The target is a rhodanese-related sulfurtransferase from Hoeflea.

Target sequence: MYWKQTRRQFLGAAAMLMITPHPAAASGLRDVTPRDAYEALETDPSIVVLDIRTPFEFKRGHIEGAINIDFYAKDFADRIMALEPGRTYVMYCHAGGRSHALMRAFTRTDFKDVMHIPAGFSGWRRERLPYVR

Starting nanobody, numbered sequentially along its chain: EVQLQASGGGLVQPGGSLRLSCAASGITISDYYFSWYRQAPGKQREVVATILVPGFAFYQDSVEGRFTISRDMAKNTVYLQMNSLKPEDTAVYFCNAVDLDDPDKEYWGQGTQVTVSS

Computed backbone of the complex, before any changes:
Amino acid sequence: MYWKQTRRQFLGAAAMLMITPHPAAASGLRDVTPRDAYEALETDPSIVVLDIRTPFEFKRGHIEGAINIDFYAKDFADRIMALEPGRTYVMYCHAGGRSHALMRAFTRTDFKDVMHIPAGFSGWRRERLPYVR
Amino acid sequence: EVQLQASGGGLVQPGGSLRLSCAASGITISDYYFSWYRQAPGKQREVVATILVPGFAFYQDSVEGRFTISRDMAKNTVYLQMNSLKPEDTAVYFCNAVDLDDPDKEYWGQGTQVTVSS
């Protein structure tokens, strides 16, 4: 748990001007690496994590706090469209196929800010990032 | 070997209907999501319809309400029902399949010509 550092109250160093601007990962529908997604989640706890894998896959490990909406369930479309479109999401499946499909659907919706992990949970584990069971 | 055999094109008058078929072999269509694309002369190929799962399909604005994408699991075939056809629907239509577990596994069918004219 790393909630801290700082926030702005600890600023005393005016010399911190070397904040390099990240190239615009402007909000929007975009692909990110597992590590970039992890860093975003560490920085902003309001990001909703969306795991569209099966319950079996989810139980074997998932990103902490993820909401599981099974891509193959008959109510998948209804559950996706019930999500708040104004929120920021990190979204993934196992290795990118299901989630790539959902990203195409999102281009036709009011969802504005989705960080897709095309490497999936497989890539998350390959990077040795933390997860829960 | 994976093959997508697109068929059902032809010449039709404005207001008419056609049904395109994409018969798949070497894959099971439930493991893939499917799209129909079209390409008019001198234009870039554009997506017309996509089906992810039953009940979850999306359409280009210009065809919504007129075209319907569907699947027949028993025939391992994806369809595009095209109603109320207009001259601007004239194009070569292609089916496309992308693996739901590996997006690098993508397959294209041969095109089938749709011509809408008086």

None of these binders was made or tested, so every structure and binding effect here is a prediction.

With G55N, in the first round, the binder's predicted affinity for the target rose. The CDR2 glycine had only grazed target A77, while asparagine also reached target K74. A small polar side chain may suit this rim of the site, though such light contacts explain little. The edited sequence became the baseline.

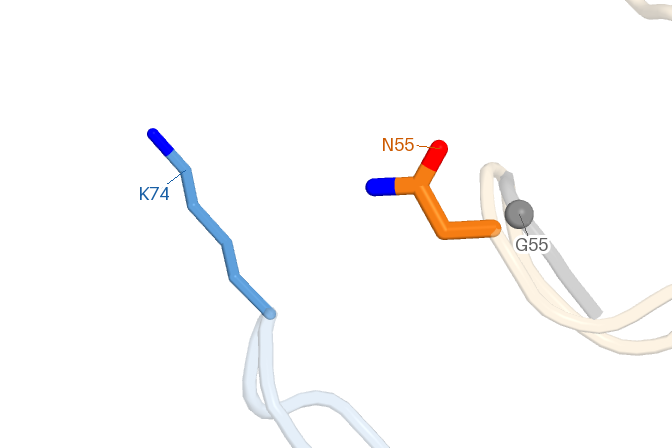
G55N beside target K74, with the old side chain gray, the new one orange and the target blue. These views use one predicted model apiece and draw its polar contacts as dashes; the text counts only contacts that most of the models share.

The way I read the prediction, L52F/F56L was a large loss for binding. In the baseline's CDR2, L52 rested on target A101, and F56 lay against target F76, A77, M81 and L102. The variant could not be placed reliably. A ring may have crowded position 52, or leucine may have underfilled the hydrophobic patch at 56. Both edits were dropped.

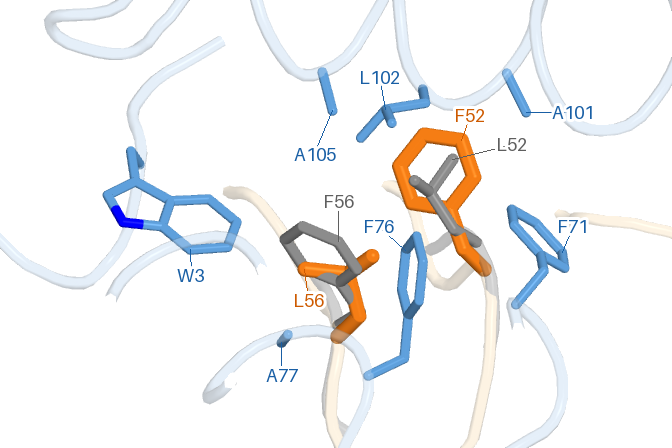
L52F/F56L among target F71, F76, A77, A101 and L102.

The sequence containing Y33F/D99S was predicted to bind more tightly. In CDR1, phenylalanine gave up the tyrosine's hydrogen bond to target H100 but lay against that residue, along with target A101 and R104. In CDR3, serine brushed target G97 as aspartate had. The hydroxyl at 33 thus seemed dispensable, although the pose shifted and neither edit could be credited alone. The pair entered the baseline.

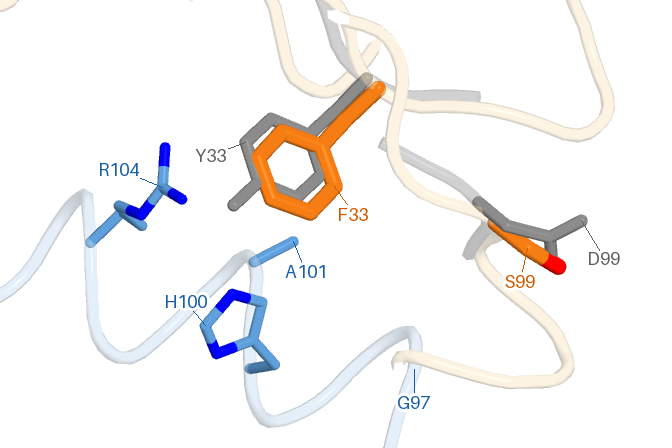
Y33F/D99S with target G97, H100, A101 and R104.

Next the binder was modified through D101Y/P103Y, and its computed affinity fell sharply. In CDR3, Y101 made a hydrogen bond to target Y72, which aspartate had only skimmed. Y103 met target H100 in place of the proline's contacts with target G96 and G97, and the binder moved. Compact proline probably fitted that glycine-rich stretch better, and a new hydrogen bond was no guarantee of improvement. The baseline stayed.

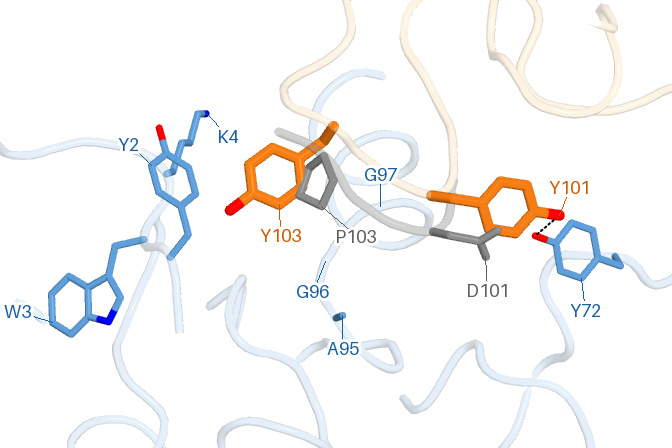
D101Y/P103Y near target Y72, A95, G96 and G97.

The verdict on F56G was that it seemed to hurt modelled binding badly. The binder's ring had covered target F76, A77 and A105, and without it no dependable pose emerged. This lone edit, which was discarded, suggested that hydrophobic bulk at 56 anchored CDR2, though glycine may also have made the loop too flexible.

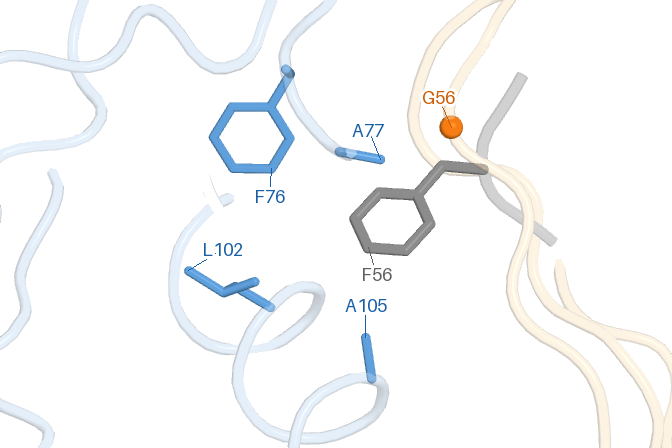
F56G facing target F76, A77, L102 and A105.

With S99K/D101S, the binder's predicted hold loosened greatly. Both CDR3 residues had been marginal, S99 near target G97 and D101 near target Y72, A95 and G97, yet the variant found no convincing placement. Those contacts did not explain the loss. Adding positive charge and removing negative charge near target R98 and R104 may have contributed. Neither edit was kept.

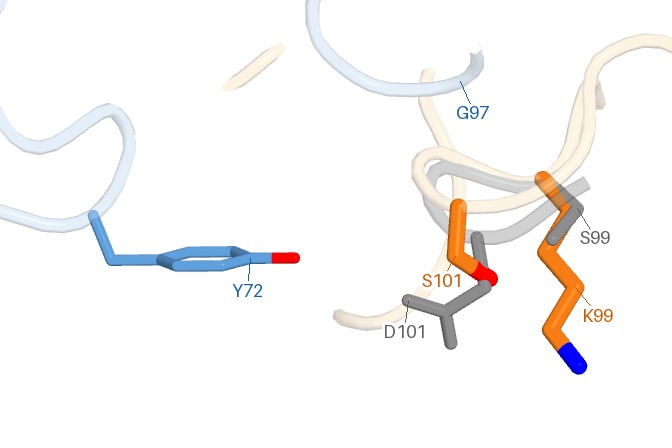
S99K/D101S overlaid on the baseline pose, near target Y72 and G97.

With F33E/D101E, expected affinity dropped steeply. The binder's F33 had lain across target H100, A101 and R104, whereas D101 was peripheral. The variant's pose was too uncertain to interpret, but a carboxylate would plausibly be costly where a ring had covered a helix face. The baseline was retained.

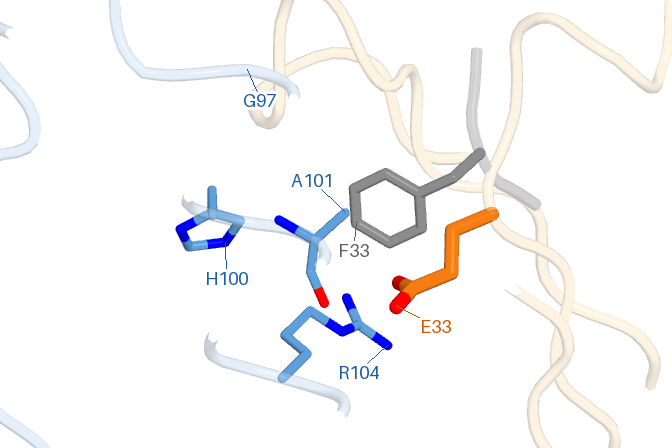
F33E beside target G97, H100, A101 and R104.

As I read the model, F33M/S99T/L100F was a heavy loss for binding. Besides replacing the ring at 33 and the lightly engaged S99, it altered binder L100, which nestled against target F71 and R98 and shared a backbone hydrogen bond with the latter. No reliable complex formed. Hydrophobicity alone was apparently insufficient, though no single edit could be blamed, and all were set aside.

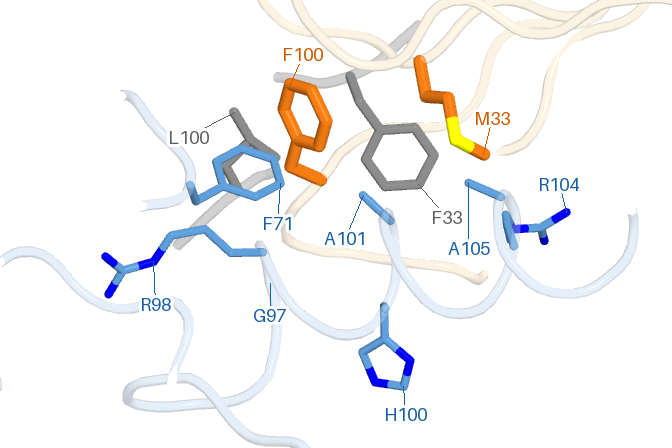
F33M and L100F with target F71, R98, H100, A101 and R104.

The sequence containing Y59A/L100Y bound far more loosely in the prediction. In CDR2, A59 kept the backbone hydrogen bond to target R108. In CDR3, Y100 kept the leucine's contacts and added target Y72, but the pose shifted. The contacts alone did not account for the decline; the larger ring may have displaced the binder, or alanine may have supported CDR2 poorly. The baseline stood.

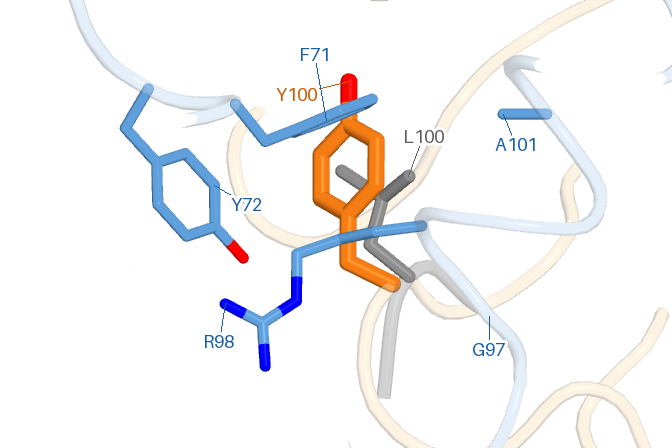
L100Y near target F71, Y72, G97, R98 and A101.

When the binder was modified through F58Y/P103A, its modelled affinity fell. In CDR2, tyrosine lay along target R104, A105 and R108 just as phenylalanine had. Alanine at 103 hardly reached target G96 and G97, and the pose moved. Losing the proline's close fit was a plausible cause, though it was not isolated. The pair was rejected.

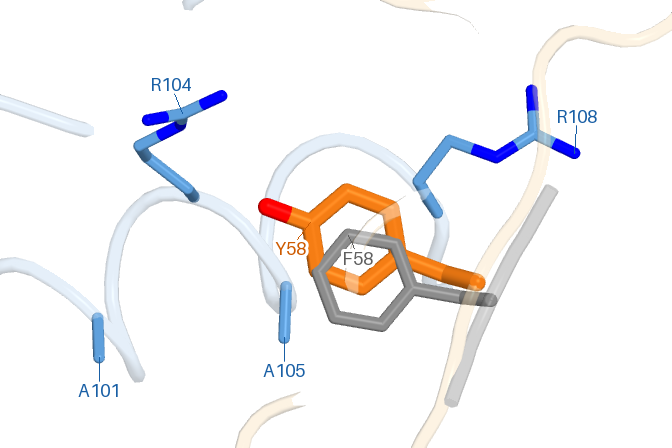
F58Y along target A101, R104, A105 and R108.

The verdict on V98Q/D101E was that it seemed to help predicted binding. Binder V98 had only brushed target H100, whereas the longer, polar glutamine made a hydrogen bond to target R104. E101 remained as peripheral as aspartate. The new bond was the likelier contributor, and glutamate's presence here cast more suspicion on F33E in the earlier pairing. Both edits joined the baseline.

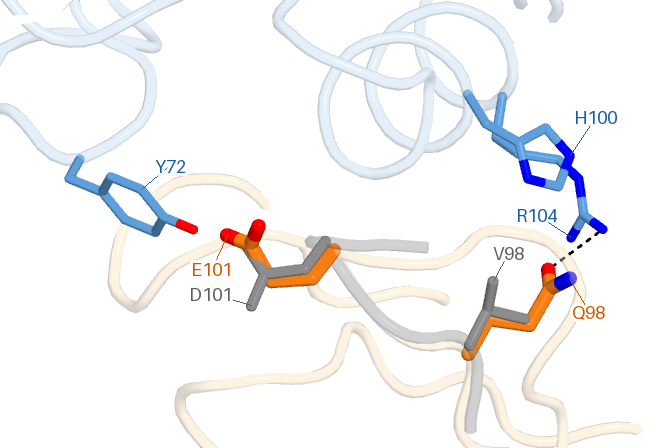
V98Q/D101E with target Y72, H100 and R104.

With F33I/V53L, the computed hold on the target weakened drastically. Binder F33 had rested on target A101 and R104, and V53 in CDR2 on target F71. The variant had no trustworthy pose. Branched isoleucine may have been a poor substitute for a flat ring, or leucine too long beside target F71. The baseline was unchanged.

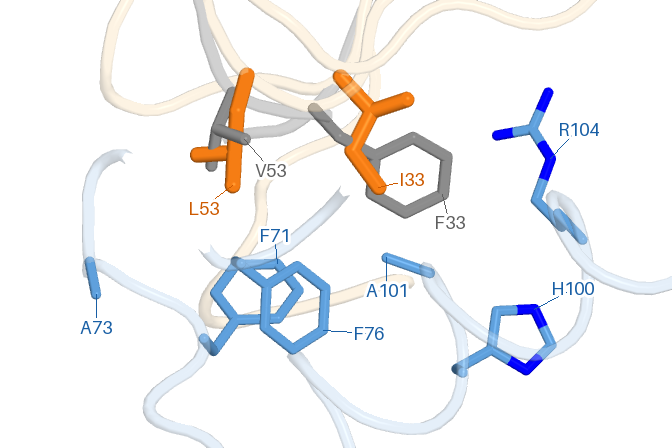
F33I/V53L near target F71, F76, H100, A101 and R104.

With L52I/F56W/Y59F, predicted affinity rose. In CDR2, I52 kept target A101 and added F71. W56 retained target F76, A77 and A105 while extending to I80, M81 and L102. F59 preserved the backbone bond to target R108, and binder P103 gained contact with target A95. Fuller coverage of the hydrophobic patch by tryptophan was an appealing explanation, but the edits came together and were carried forward together.

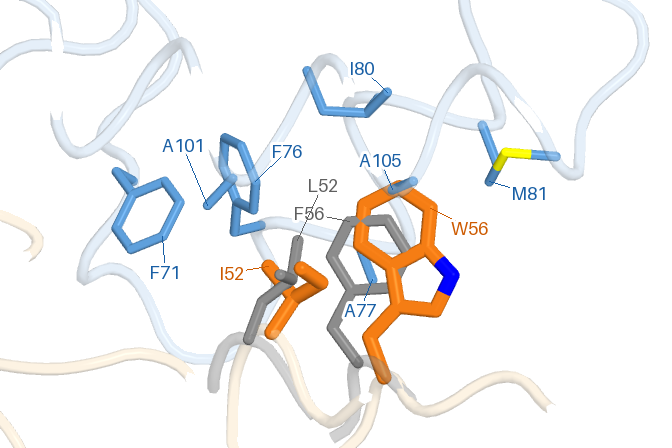
L52I and F56W against target F71, F76, A77, I80, M81, A101 and A105.

By my reading of the prediction, S35Y was a major loss for binding. The small CDR1 serine had made a hydrogen bond to target R104, and with tyrosine the binder could not be positioned with any certainty. Both residues carry a hydroxyl, so the ring probably demanded room that was unavailable. Serine stayed in the baseline.

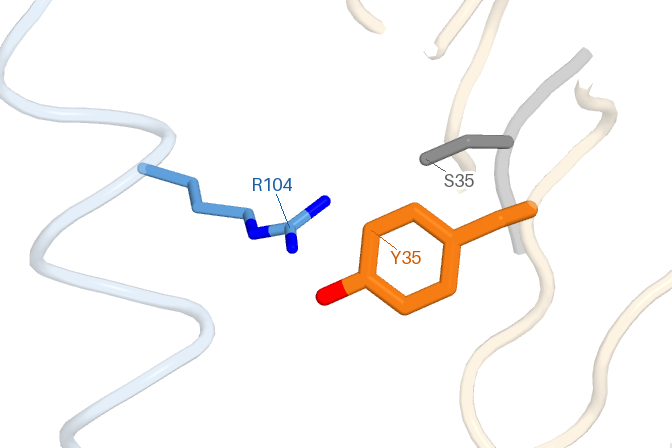
S35Y beside target R104.

The sequence containing T50P/I52V was expected to bind much more loosely. In CDR2, T50 had just reached target R104, while I52 sat against target F71 and A101. No credible pose resulted. Proline may have distorted the strand leading into the loop, and valine may have left a gap. Neither was adopted.

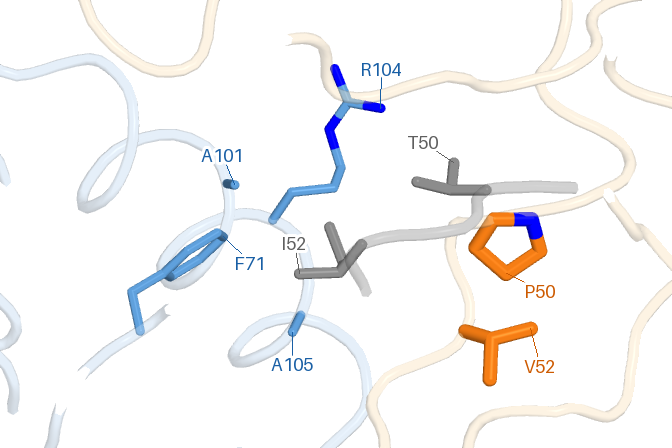
T50P/I52V overlaid on the baseline pose, with target F71, A101, R104 and A105.

Modified through F33V/F59Y, the binder lost predicted affinity. V33 only skimmed target A101 and R104, where phenylalanine had sat firmly on A101, and binder P103 lost its contact with target A95. Y59 kept the backbone bond to target R108. Because tyrosine had occupied 59 in earlier baselines, the smaller residue at 33 seemed the likelier cause. The pair was left behind.

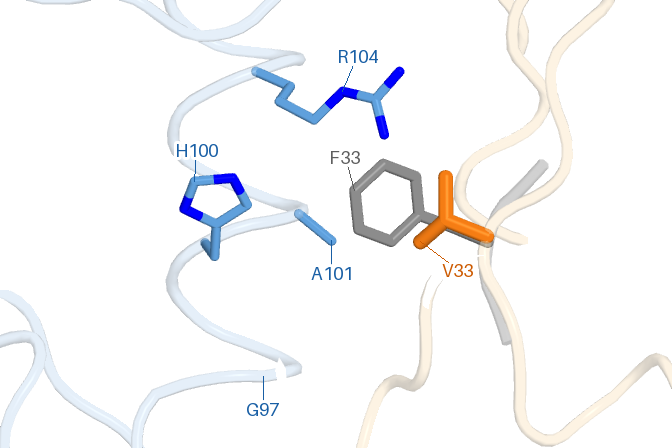
F33V facing target G97, H100, A101 and R104.

The verdict on F58W/L100N was that it seemed to harm computed binding severely. Binder F58 had lain along target R104, A105 and R108, and binder L100 against target F71 and R98. The variant's placement was unreliable. Tryptophan may have been too large, or asparagine too polar beside the target's aromatic ring. The baseline held.

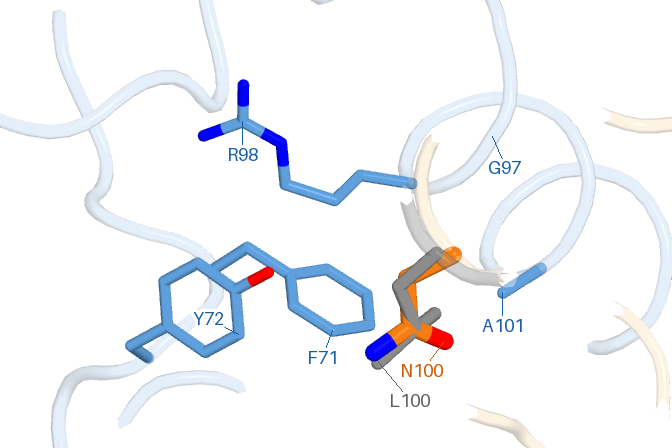
L100N overlaid on the baseline pose, near target F71, Y72, G97, R98 and A101.

With T50S, the modelled hold loosened. Serine made a hydrogen bond to target R104, which threonine had scarcely touched, and binder F33 gained contact with target H100. However, binder Q98 lost its own bond to that arginine. The edit apparently exchanged one partner for a less useful one, so threonine was kept.

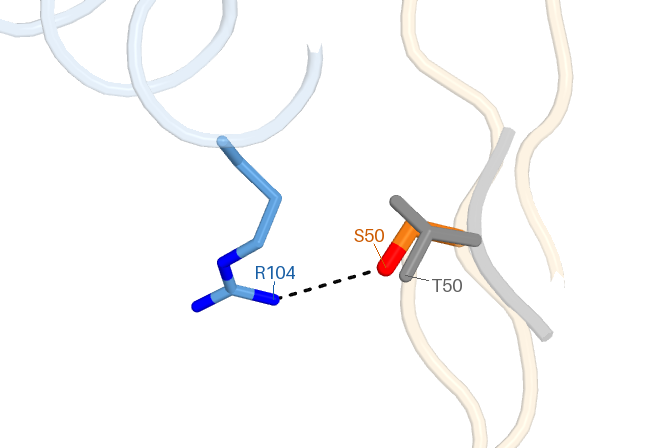
T50S next to target R104.

The best design was the baseline left by the L52I/F56W/Y59F round, which also carried G55N, Y33F/D99S and V98Q/D101E. It was predicted to bind far better than the starting nanobody, and its interface was modelled with confidence.

Final sequence: EVQLQASGGGLVQPGGSLRLSCAASGITISDYFFSWYRQAPGKQREVVATIIVPNWAFFQDSVEGRFTISRDMAKNTVYLQMNSLKPEDTAVYFCNAQSLEDPDKEYWGQGTQVTVSS

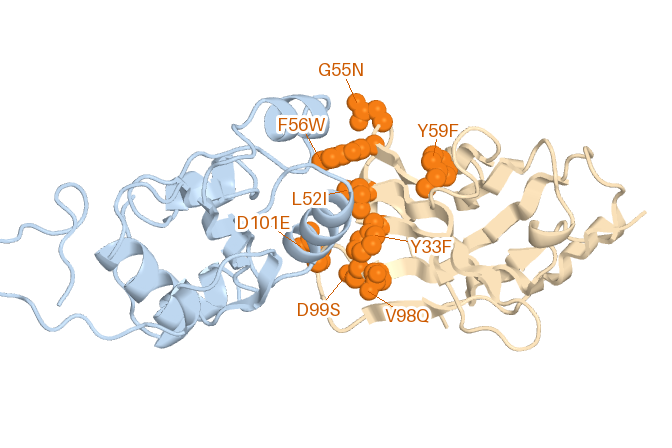
The final complex, with the target pale blue, the binder pale orange and side chains that differ from the start as orange spheres.

The predictions favored a binder that covered the target's hydrophobic surfaces with closely fitting side chains. That meant a large aromatic at binder 56, with tryptophan spanning the target's helical patch around F76, I80, M81 and L102. It also meant phenylalanines at 33 and 58 against the helix bearing target A101 and R104. Binder I52, V53 and L100 supplied aliphatic contacts around target F71, and P103 fitted against target A95, G96 and G97.

The favored polar contacts centered on the target's arginines. Binder S35 and Q98 made hydrogen bonds to target R104, framework D61 and the backbone of 59 engaged target R108, and the backbone of binder L100 paired with that of target R98. At the rim, binder N55 bonded to the backbone of target K74.

The clearest things to avoid, from single edits, were removing the side chain at binder 56, placing a bulky ring at 35 and trimming T50 to serine. Combined edits also argued, less directly, against non-aromatic residues at 33 and against replacing L100 or P103. Throughout, an added contact was no assurance of better predicted binding when it came with a lost one or a shifted pose.